# Reshaping a minibinder against the Obg domain

The target is the Obg domain of the GTPase Obg from Rhodospirillum rubrum, and the binder is a helical protein of 66 residues.

Target sequence: MKFLDQAKIFVKSGDGGNGCVAFRREKNIEFGGPDGGHGGRGADVIVEAVPNLNTLIDFRYQQHFKAARGRDGSGDNRTGKSGEATIIKVPVGTQIFEDDRKTLIADLSRPGQRVRLAKGGDGGFGNAHYKSSTNQAPRRADPGWPGQEIWVWLRLKLI

Starting binder: DIAEKNRNFGRLKEAHALVVAYLETRDRAYLREARRYFRRARRYFRRHPEHRRHFRLRYAVWRELQ

Modelled complex:
């Protein structure tokens, strides 16, 4: 039976939600004022050291971790919901390296220690954000920003 | 290439932050600096149609403010 003390994983934090293009509904007005809200923030990917794991074997069976996207904005200036963080649990004593196996990102040596491995993408601005004296009915909103993608190596220190 | 994607979205985000700084301060130096970041990112987004909307929409805002 193999003990697993190294694993390569792919993580992607969530994309931000899109901003909304919306206008108040007023039948006899060409366009009501802009009321599109912002997108929500994408979810982070967080790695947490836990005392009840002592091997990286689970990462042989799951190597890709993708966090939830933020929700799109809505009319009535409603901001989309942000994505909840994805928590990847590892044994205490796990080191995290960049894809080169040499550059240390984090050393999770204590129970409950966390690192944000990938930051979620920011939400996009809704059209209400772009209202100005020269453009009182903007028809543009920003797309959400992509989350981060990274390959990392996990290494479990042996005492 | 993940590194190329991250680098070019980083450039675009910096350009966008400078446009927002202009909107808040009305200091046109921010618009001039944003041009550098848009120019550096442009080739990548031209080559990647699946991401081009990100560039096009933000660049259009910058163009409108000139």
């Amino acid at each position: 039976m193999k003990f697993l003390d190294q694993a390569k994983i792919f993580v992607k934090s969530g994309d931000g939600g899109n901003g909304c293009v919306a206008f108040r509904r007023e039948k006899n007005i060409e366009f009501g004022g802009p009321d599109g809200g912002h997108g929500g923030r994408g979810a982070d990917v967080i790695v947490e050291a836990v005392p009840n794991l002592n091997t990286l074997i689970d990462f042989r069976y799951q190597q890709h971790f993708k966090a939830a996207r933020g929700r799109d904005g809505s009319g009535d200036n409603r901001t989309g919901k942000s994505g909840e963080a994805t928590i990847i649990k590892v044994p205490v004593g796990t080191q995290i390296f960049e894809d080169d196996r040499k550059t240390l990102i984090a050393d999770l040596s204590r129970p409950g220690q966390r690192v944000r491995l990938a930051k979620g993408g920011d939400g996009g601005f809704g059209n209400a954000h772009y209202k100005s004296s020269t453009n009182q009915a903007p028809r543009r909103a920003d797309p959400g920003w992509p989350g981060q993608e990274i390959w990392v190596w996990l290494r479990l220190k042996l005492i | 290439d993940i590194a190329e994607k991250n680098r070019n979205f980083g450039r675009l985000k910096e350009a966008h932050a400078l446009v927002v700084a202009y909107l808040e301060t009305r200091d046109r130096a921010y618009l001039r600096e944003a041009r550098r970041y848009f120019r550096r990112a442009r080739r990548y987004f031209r080559r990647h149609p699946e991401h081009r909307r990100h560039f096009r929409l933000r660049y259009a805002v910058w163009r409108e403010l000139q």

All structures and binding effects described here come from computation, not from laboratory measurement.

How does the starting design sit? Its first and third helices rest on a site made mostly of loops. In helix 1, Phe9, Leu12, Lys13 and His16 gather around the target's Trp145, while His16 and Val20 touch its Phe125. Lys5 and Lys13 form salt bridges with the target's Glu149 and Asp122. In helix 3, His54, Leu57 and Arg58 meet the target's Pro143, Val61 lies against its Tyr130 and Arg140, and Glu64 pairs with that arginine.

Each trial is compared with the baseline, the best design so far. Replaced residues always belong to the binder.

## His16 to Phe and His54 to Tyr

Does the variant with His16 to Phe and His54 to Tyr lose affinity for the target? Yes, a loss is predicted. In the baseline, His16 touches the target's Phe125 and Trp145, while His54 meets Pro143 and hydrogen-bonds to the Gly144 backbone. The larger rings may fit poorly, but the variant cannot be placed reliably and neither replacement is tested alone.

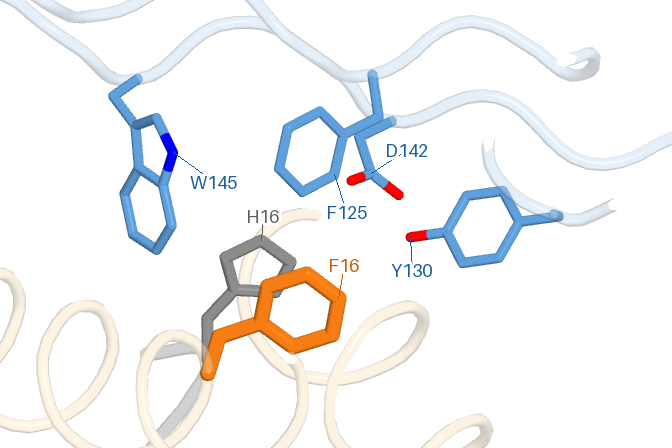
His16 to Phe near the target's Phe125, Tyr130, Asp142 and Trp145, with the old side chain gray, the new one orange and target residues blue. Dashes in these pictures mark polar contacts in a single prediction; the description keeps to bonds found in a majority of the models.

## Ile2 to Thr and Phe9 to Val

Would you expect Ile2 to Thr and Phe9 to Val to destabilise the complex? Yes, the predicted destabilisation is large. Ile2 rests on the target's Glu149, and Phe9 covers Trp145 and Pro146. Both replacements remove nonpolar surface, which may explain why no dependable binding position emerges.

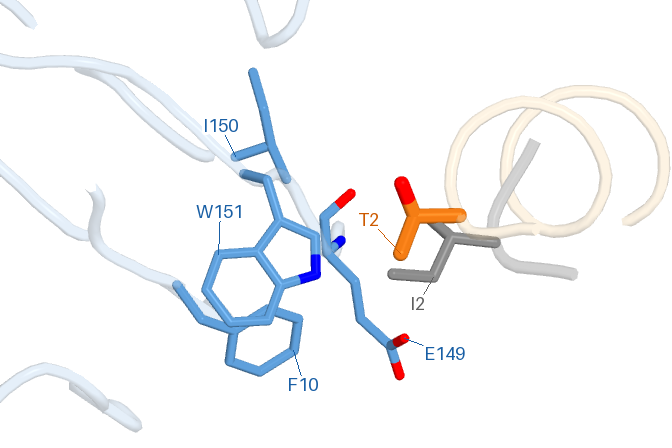
Ile2 to Thr near the target's Phe10, Glu149, Ile150 and Trp151.

## Leu12 to Arg

Is the binder improved by Leu12 to Arg? It appears not; predicted binding worsens sharply. Leu12, in helix 1, lies against the target's Trp145. The variant's placement is uncertain, but a long, charged side chain is probably a poor substitute in this nonpolar contact.

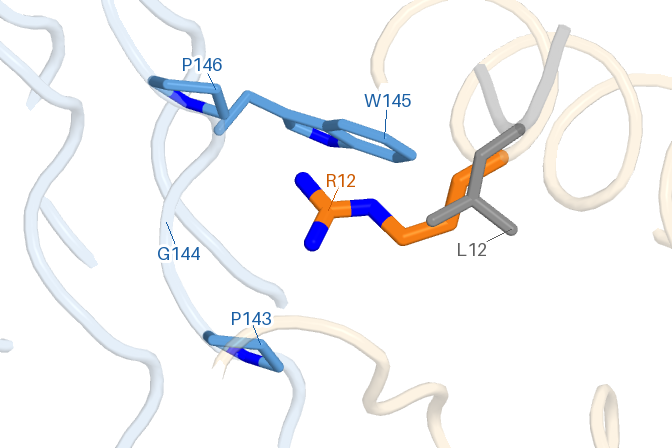
Leu12 to Arg, laid onto the baseline's pose, near the target's Pro143, Gly144, Trp145 and Pro146.

## Lys13 to Leu

Does Lys13 to Leu cost affinity? Yes, computed affinity falls. Lysine does two jobs here: its carbon chain lies on the target's Trp145 and its charged tip pairs with Asp122. Leucine cannot make that salt bridge, a plausible reason why the variant finds no clear position on the target.

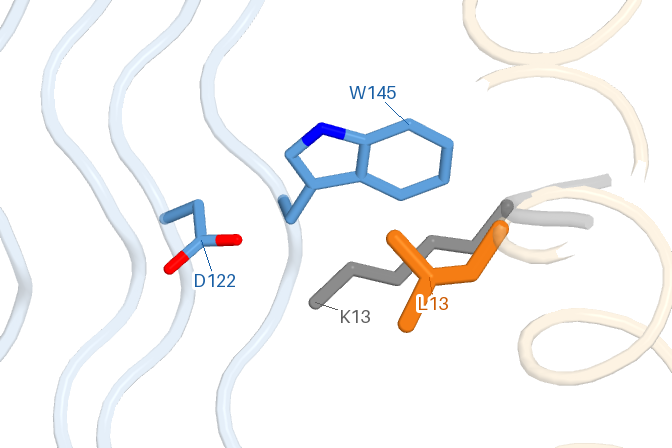
Lys13 to Leu beside the target's Asp122 and Trp145.

## Leu57 to Ile and Arg58 to Asp

Should Leu57 to Ile and Arg58 to Asp destabilise the complex? Yes, the modelled complex is much less stable. Both original residues touch the target's Pro143, and Arg58 also bonds to its backbone and lies against Trp145. The new contacts are unresolved. A short, negative aspartate seems unlikely to do arginine's work, though this trial cannot separate the two replacements.

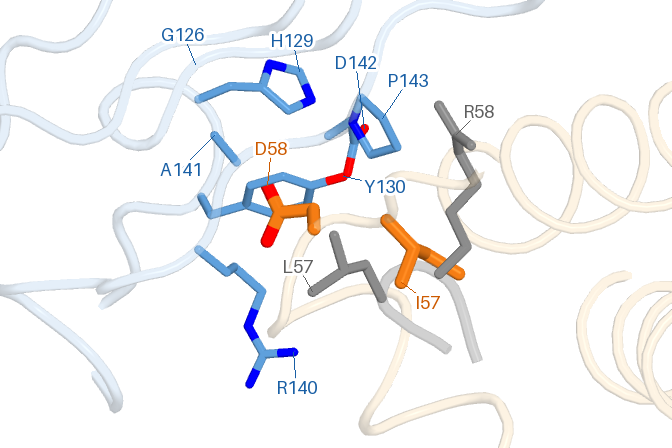
Arg58 to Asp and Leu57 to Ile, laid onto the baseline's pose, near the target's Tyr130, Arg140, Asp142 and Pro143.

## Lys5 to Tyr, Arg53 to Glu and Leu57 to Glu

Is the binder improved by Lys5 to Tyr, Arg53 to Glu and Leu57 to Glu? It appears not; binding is predicted to worsen. Tyrosine cannot keep Lys5's salt bridge to the target's Glu149, and glutamate puts a charge where Leu57 meets Pro143. Arg53 only grazes Asn18 and Pro143. With no trustworthy model of the new interface, any of the three could be responsible.

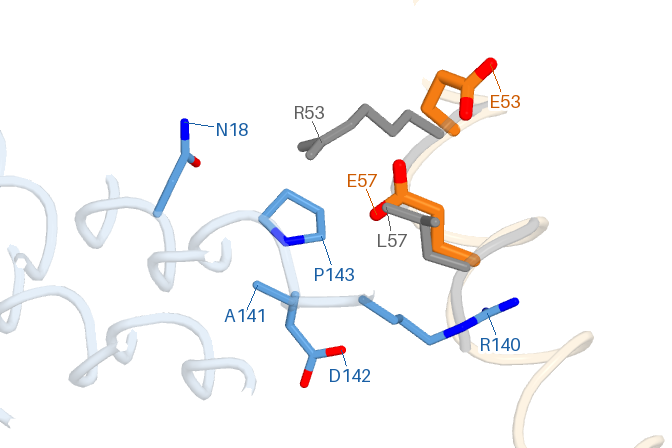
Leu57 to Glu and Arg53 to Glu near the target's Asn18, Arg140, Asp142 and Pro143.

## Leu12 to Val

Does the Leu12 to Val variant lose affinity? Yes, in the prediction it does, though less than with arginine. Its binding position is again unsettled. Valine stays nonpolar but is shorter and less suited to a helix, so leucine's reach toward the target's Trp145 may matter as well as its chemistry.

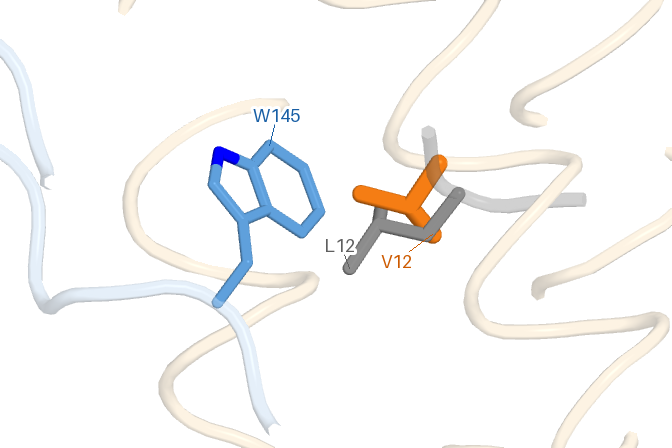
Leu12 to Val beside the target's Trp145.

## His16 to Ala and Arg58 to Lys

Would you expect His16 to Ala and Arg58 to Lys to destabilise the complex? Yes, it is likely to be strongly destabilised. Both original residues touch the target's Trp145. Alanine removes a ring, and lysine keeps the charge but lacks arginine's flat, hydrogen-bonding head. Either could matter, and the variant cannot be positioned with confidence.

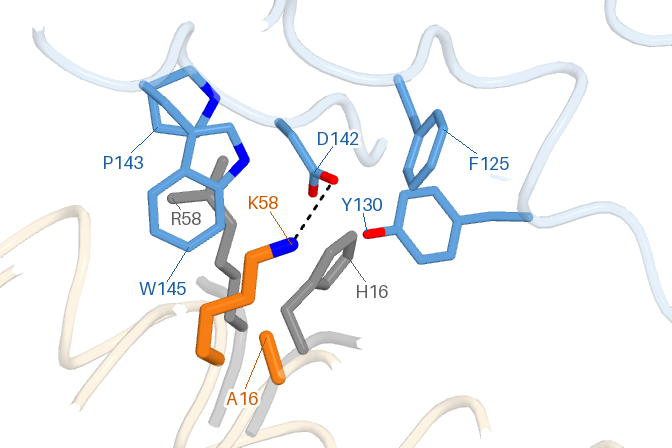
Arg58 to Lys and His16 to Ala near the target's Phe125, Asp142, Pro143 and Trp145.

## Phe9 to His and Arg58 to Asn

Do Phe9 to His and Arg58 to Asn improve the binder? It appears not; computed binding is far weaker. Histidine offers the target's Trp145 and Pro146 a smaller, more polar ring, and asparagine may be too short to reach the Pro143 backbone. No reliable complex is available to check either idea.

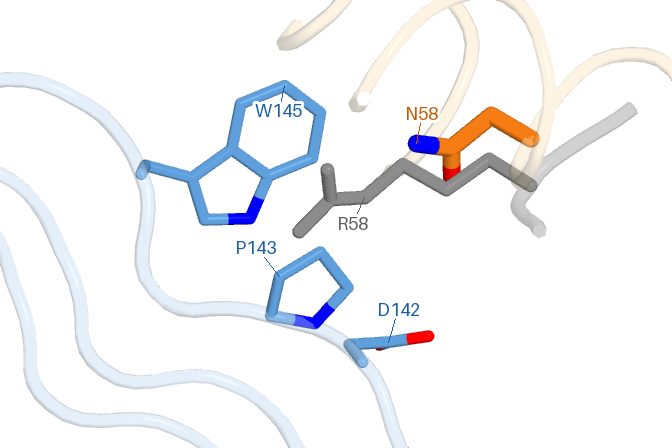
Arg58 to Asn near the target's Asp142, Pro143 and Trp145.

## Lys13 to Val

Is affinity lost with Lys13 to Val? Yes, and the predicted loss is large. Like leucine, valine cannot pair with the target's Asp122, and its placement remains in doubt. Its shorter reach toward Trp145 and poorer fit in a helix may explain the steeper fall.

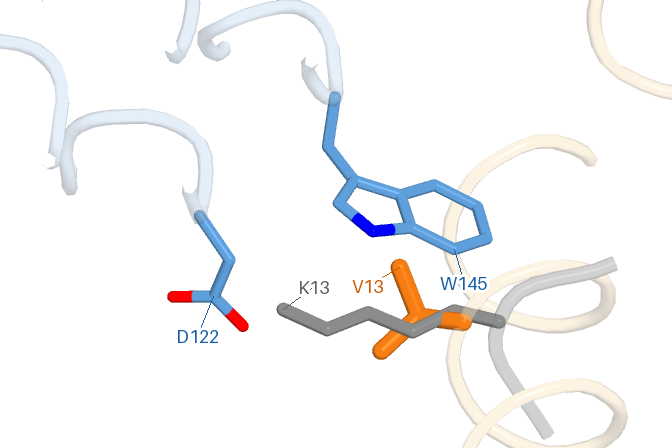
Lys13 to Val beside the target's Asp122 and Trp145.

## Lys5 to Arg and Glu64 to Ile

Should Lys5 to Arg and Glu64 to Ile destabilise the complex? Yes, lower stability is expected. Arg5 touches the target's Glu149 and hydrogen-bonds to the Gly147 backbone, but lysine's salt bridge is gone. Ile64 makes no lasting contact where glutamate pairs with Arg140, and the binder's Val61 leaves Tyr130. Losing a salt bridge on each helix probably outweighs the new bond.

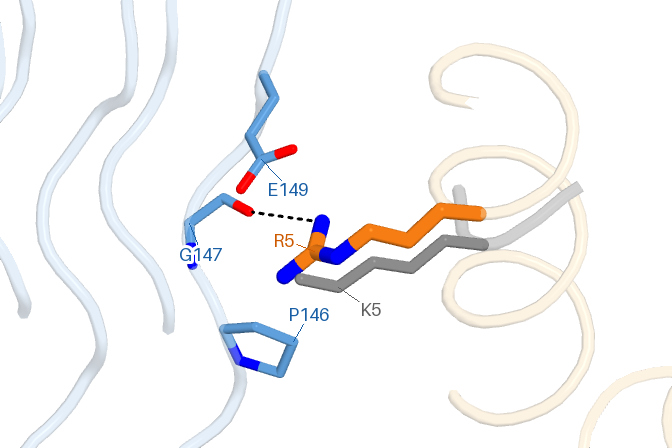
Lys5 to Arg near the target's Pro146, Gly147 and Glu149.

## Arg26 to Tyr and Val61 to Ile

Is the binder improved by Arg26 to Tyr and Val61 to Ile? It appears so, as predicted binding strengthens. Position 26, in a loop, has no steady target contact before or after. Ile61 keeps the target's Tyr130 but gives up Arg140. Elsewhere, the binder's Leu23 reaches Tyr130, His16 hydrogen-bonds to Asp142, and Arg58 touches Asp142. This suggests a closer overall fit, though neither replacement can take sole credit. Both enter the baseline.

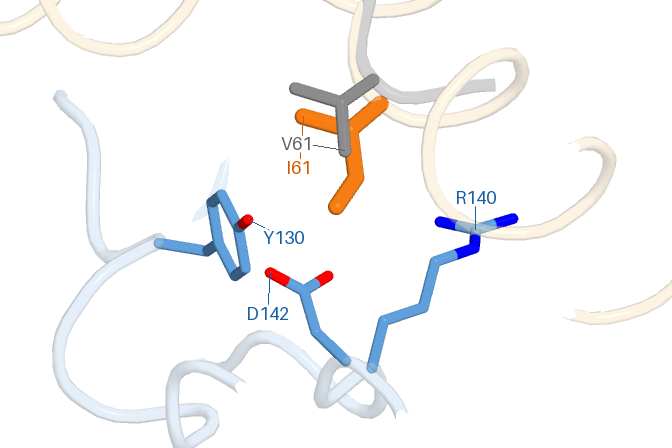
Val61 to Ile near the target's Tyr130, Arg140 and Asp142.

## Ala60 to Glu

Does the Ala60 to Glu variant lose affinity? No, computed affinity is about the same. In helix 3, alanine's contact with the target's Arg140 becomes a salt bridge. The binder's Glu64 already pairs with that arginine, so a second partner may add little. The baseline keeps alanine.

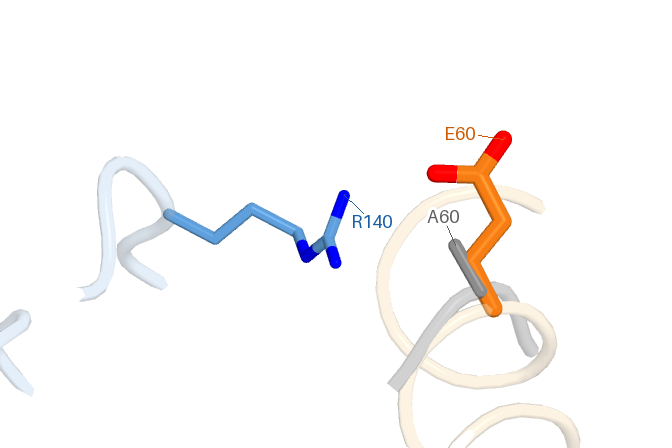
Ala60 to Glu beside the target's Arg140.

## Glu64 to Asp

Would you expect Glu64 to Asp to destabilise the complex? No, the complex is predicted to be stabilised. Aspartate keeps the salt bridge to the target's Arg140 and now also nestles against it. The shorter side chain may hold the same charge in a snugger, less flexible pairing. Asp64 is carried forward.

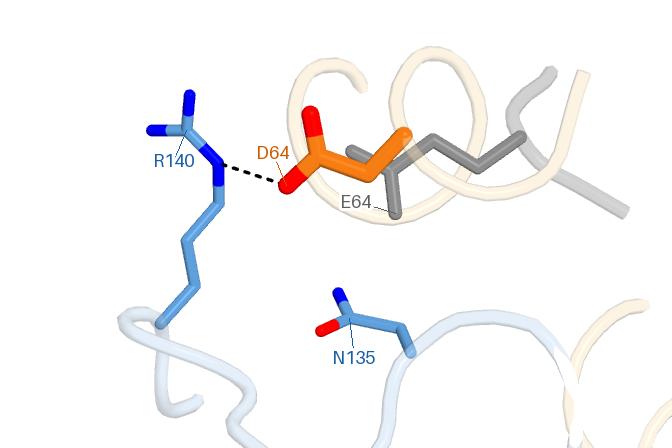
Glu64 to Asp near the target's Asn135 and Arg140.

## His16 to Leu

Does His16 to Leu improve the binder? It appears so; modelled binding is stronger. In this baseline, histidine touches the target's Phe125 and Trp145 and hydrogen-bonds to Tyr130 and Asp142. Leucine gives up those bonds and Trp145 to sit against Phe125 and Tyr130, while the binder's Arg58 leaves Asp142. A medium-sized nonpolar side chain seems to suit these two rings. Phenylalanine and alanine appear earlier only in pairs, so they are not direct comparisons. Leu16 joins the baseline.

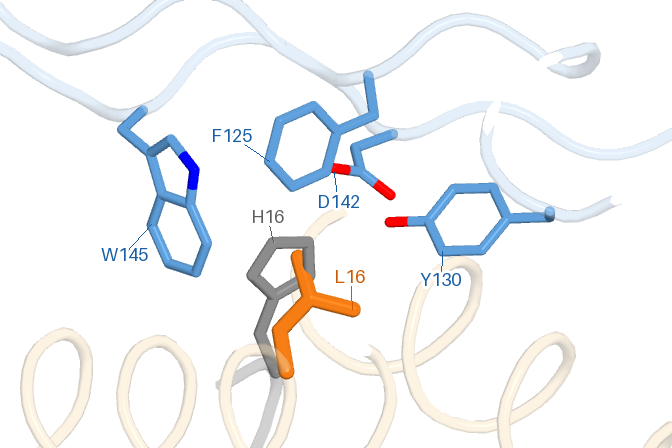
His16 to Leu near the target's Phe125, Tyr130, Asp142 and Trp145.

## Ala60 to Glu, with Leu16 and Asp64 in place

Does Ala60 to Glu cost affinity in this baseline? No, predicted affinity is roughly preserved. Glutamate now both lies against the target's Arg140 and forms a salt bridge with it. The cost of drawing charged groups out of water may offset that attraction. Alanine stays.

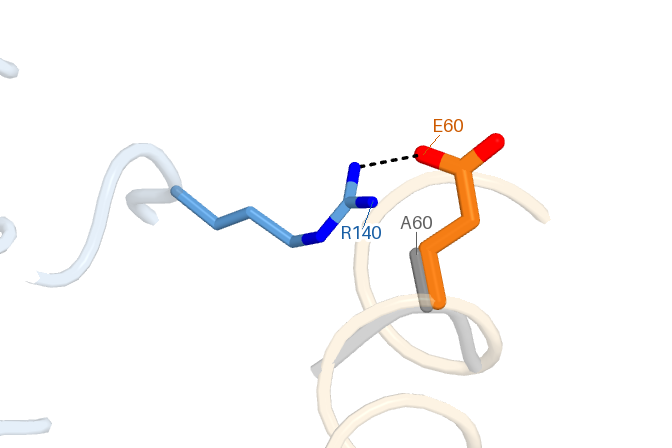
Ala60 to Glu next to the target's Arg140.

## Ala17 to Gly, Leu57 to Ile and Ala60 to Glu

Would you expect Ala17 to Gly, Leu57 to Ile and Ala60 to Glu to destabilise the complex? No, it is likely stabilised, and all three are kept. Position 17 has no steady target contact either way, Ile57 stays on the target's Pro143, and Glu60 adds its salt bridge to Arg140. The binder's Lys5 gains Pro146, while Asp64 keeps only its charge pairing with Arg140.

Glu60 alone makes little difference, so the others or the combination probably matter, but the contacts do not show how. Tolerance of Ile57 here also points to Asp58 as the likelier problem in their earlier pairing.

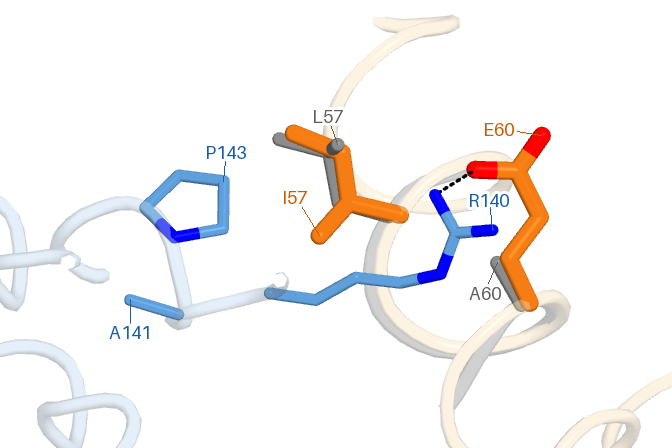
Leu57 to Ile and Ala60 to Glu near the target's Arg140, Ala141 and Pro143.

## The best design

Which design comes out on top? This last one, with a confidently modelled interface and far better predicted binding than the start. It carries Leu16, Gly17, Tyr26, Ile57, Glu60, Ile61 and Asp64. In its model, Tyr26 touches the target's Ser133 and hydrogen-bonds to its backbone, and Ile61 meets Arg140 as well as Tyr130.

Final binder: DIAEKNRNFGRLKEALGLVVAYLETYDRAYLREARRYFRRARRYFRRHPEHRRHFRIRYEIWRDLQ

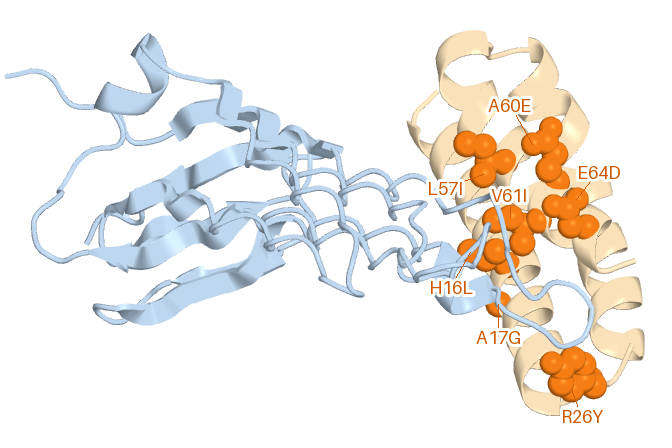
The whole final complex, with the target pale blue, the binder pale orange and side chains that differ from the start as orange spheres.

## What does this target want from a binder?

The predictions favor keeping the target's Trp145 well covered, with Leu12, Lys13, Phe9 and Arg58. Evidence is most direct for Leu12 and Lys13, the latter also pairing with Asp122. Every variant that alters Phe9 or Arg58 has much weaker predicted binding, but each carries another replacement too. Lys5, facing the target's Glu149, is kept on similarly indirect evidence.

They also favor nonpolar side chains on the neighbouring rings: the binder's Leu16, Leu23 and Ile61 around the target's Phe125 and Tyr130, and leucine or isoleucine at 57 against Pro143. The target's Arg140 is best served by a short acid at binder position 64, while a second acid at 60 adds little alone.

What they disfavor is shortening or charging position 12, trading the lysine at 13 for a nonpolar residue, and giving up existing salt bridges.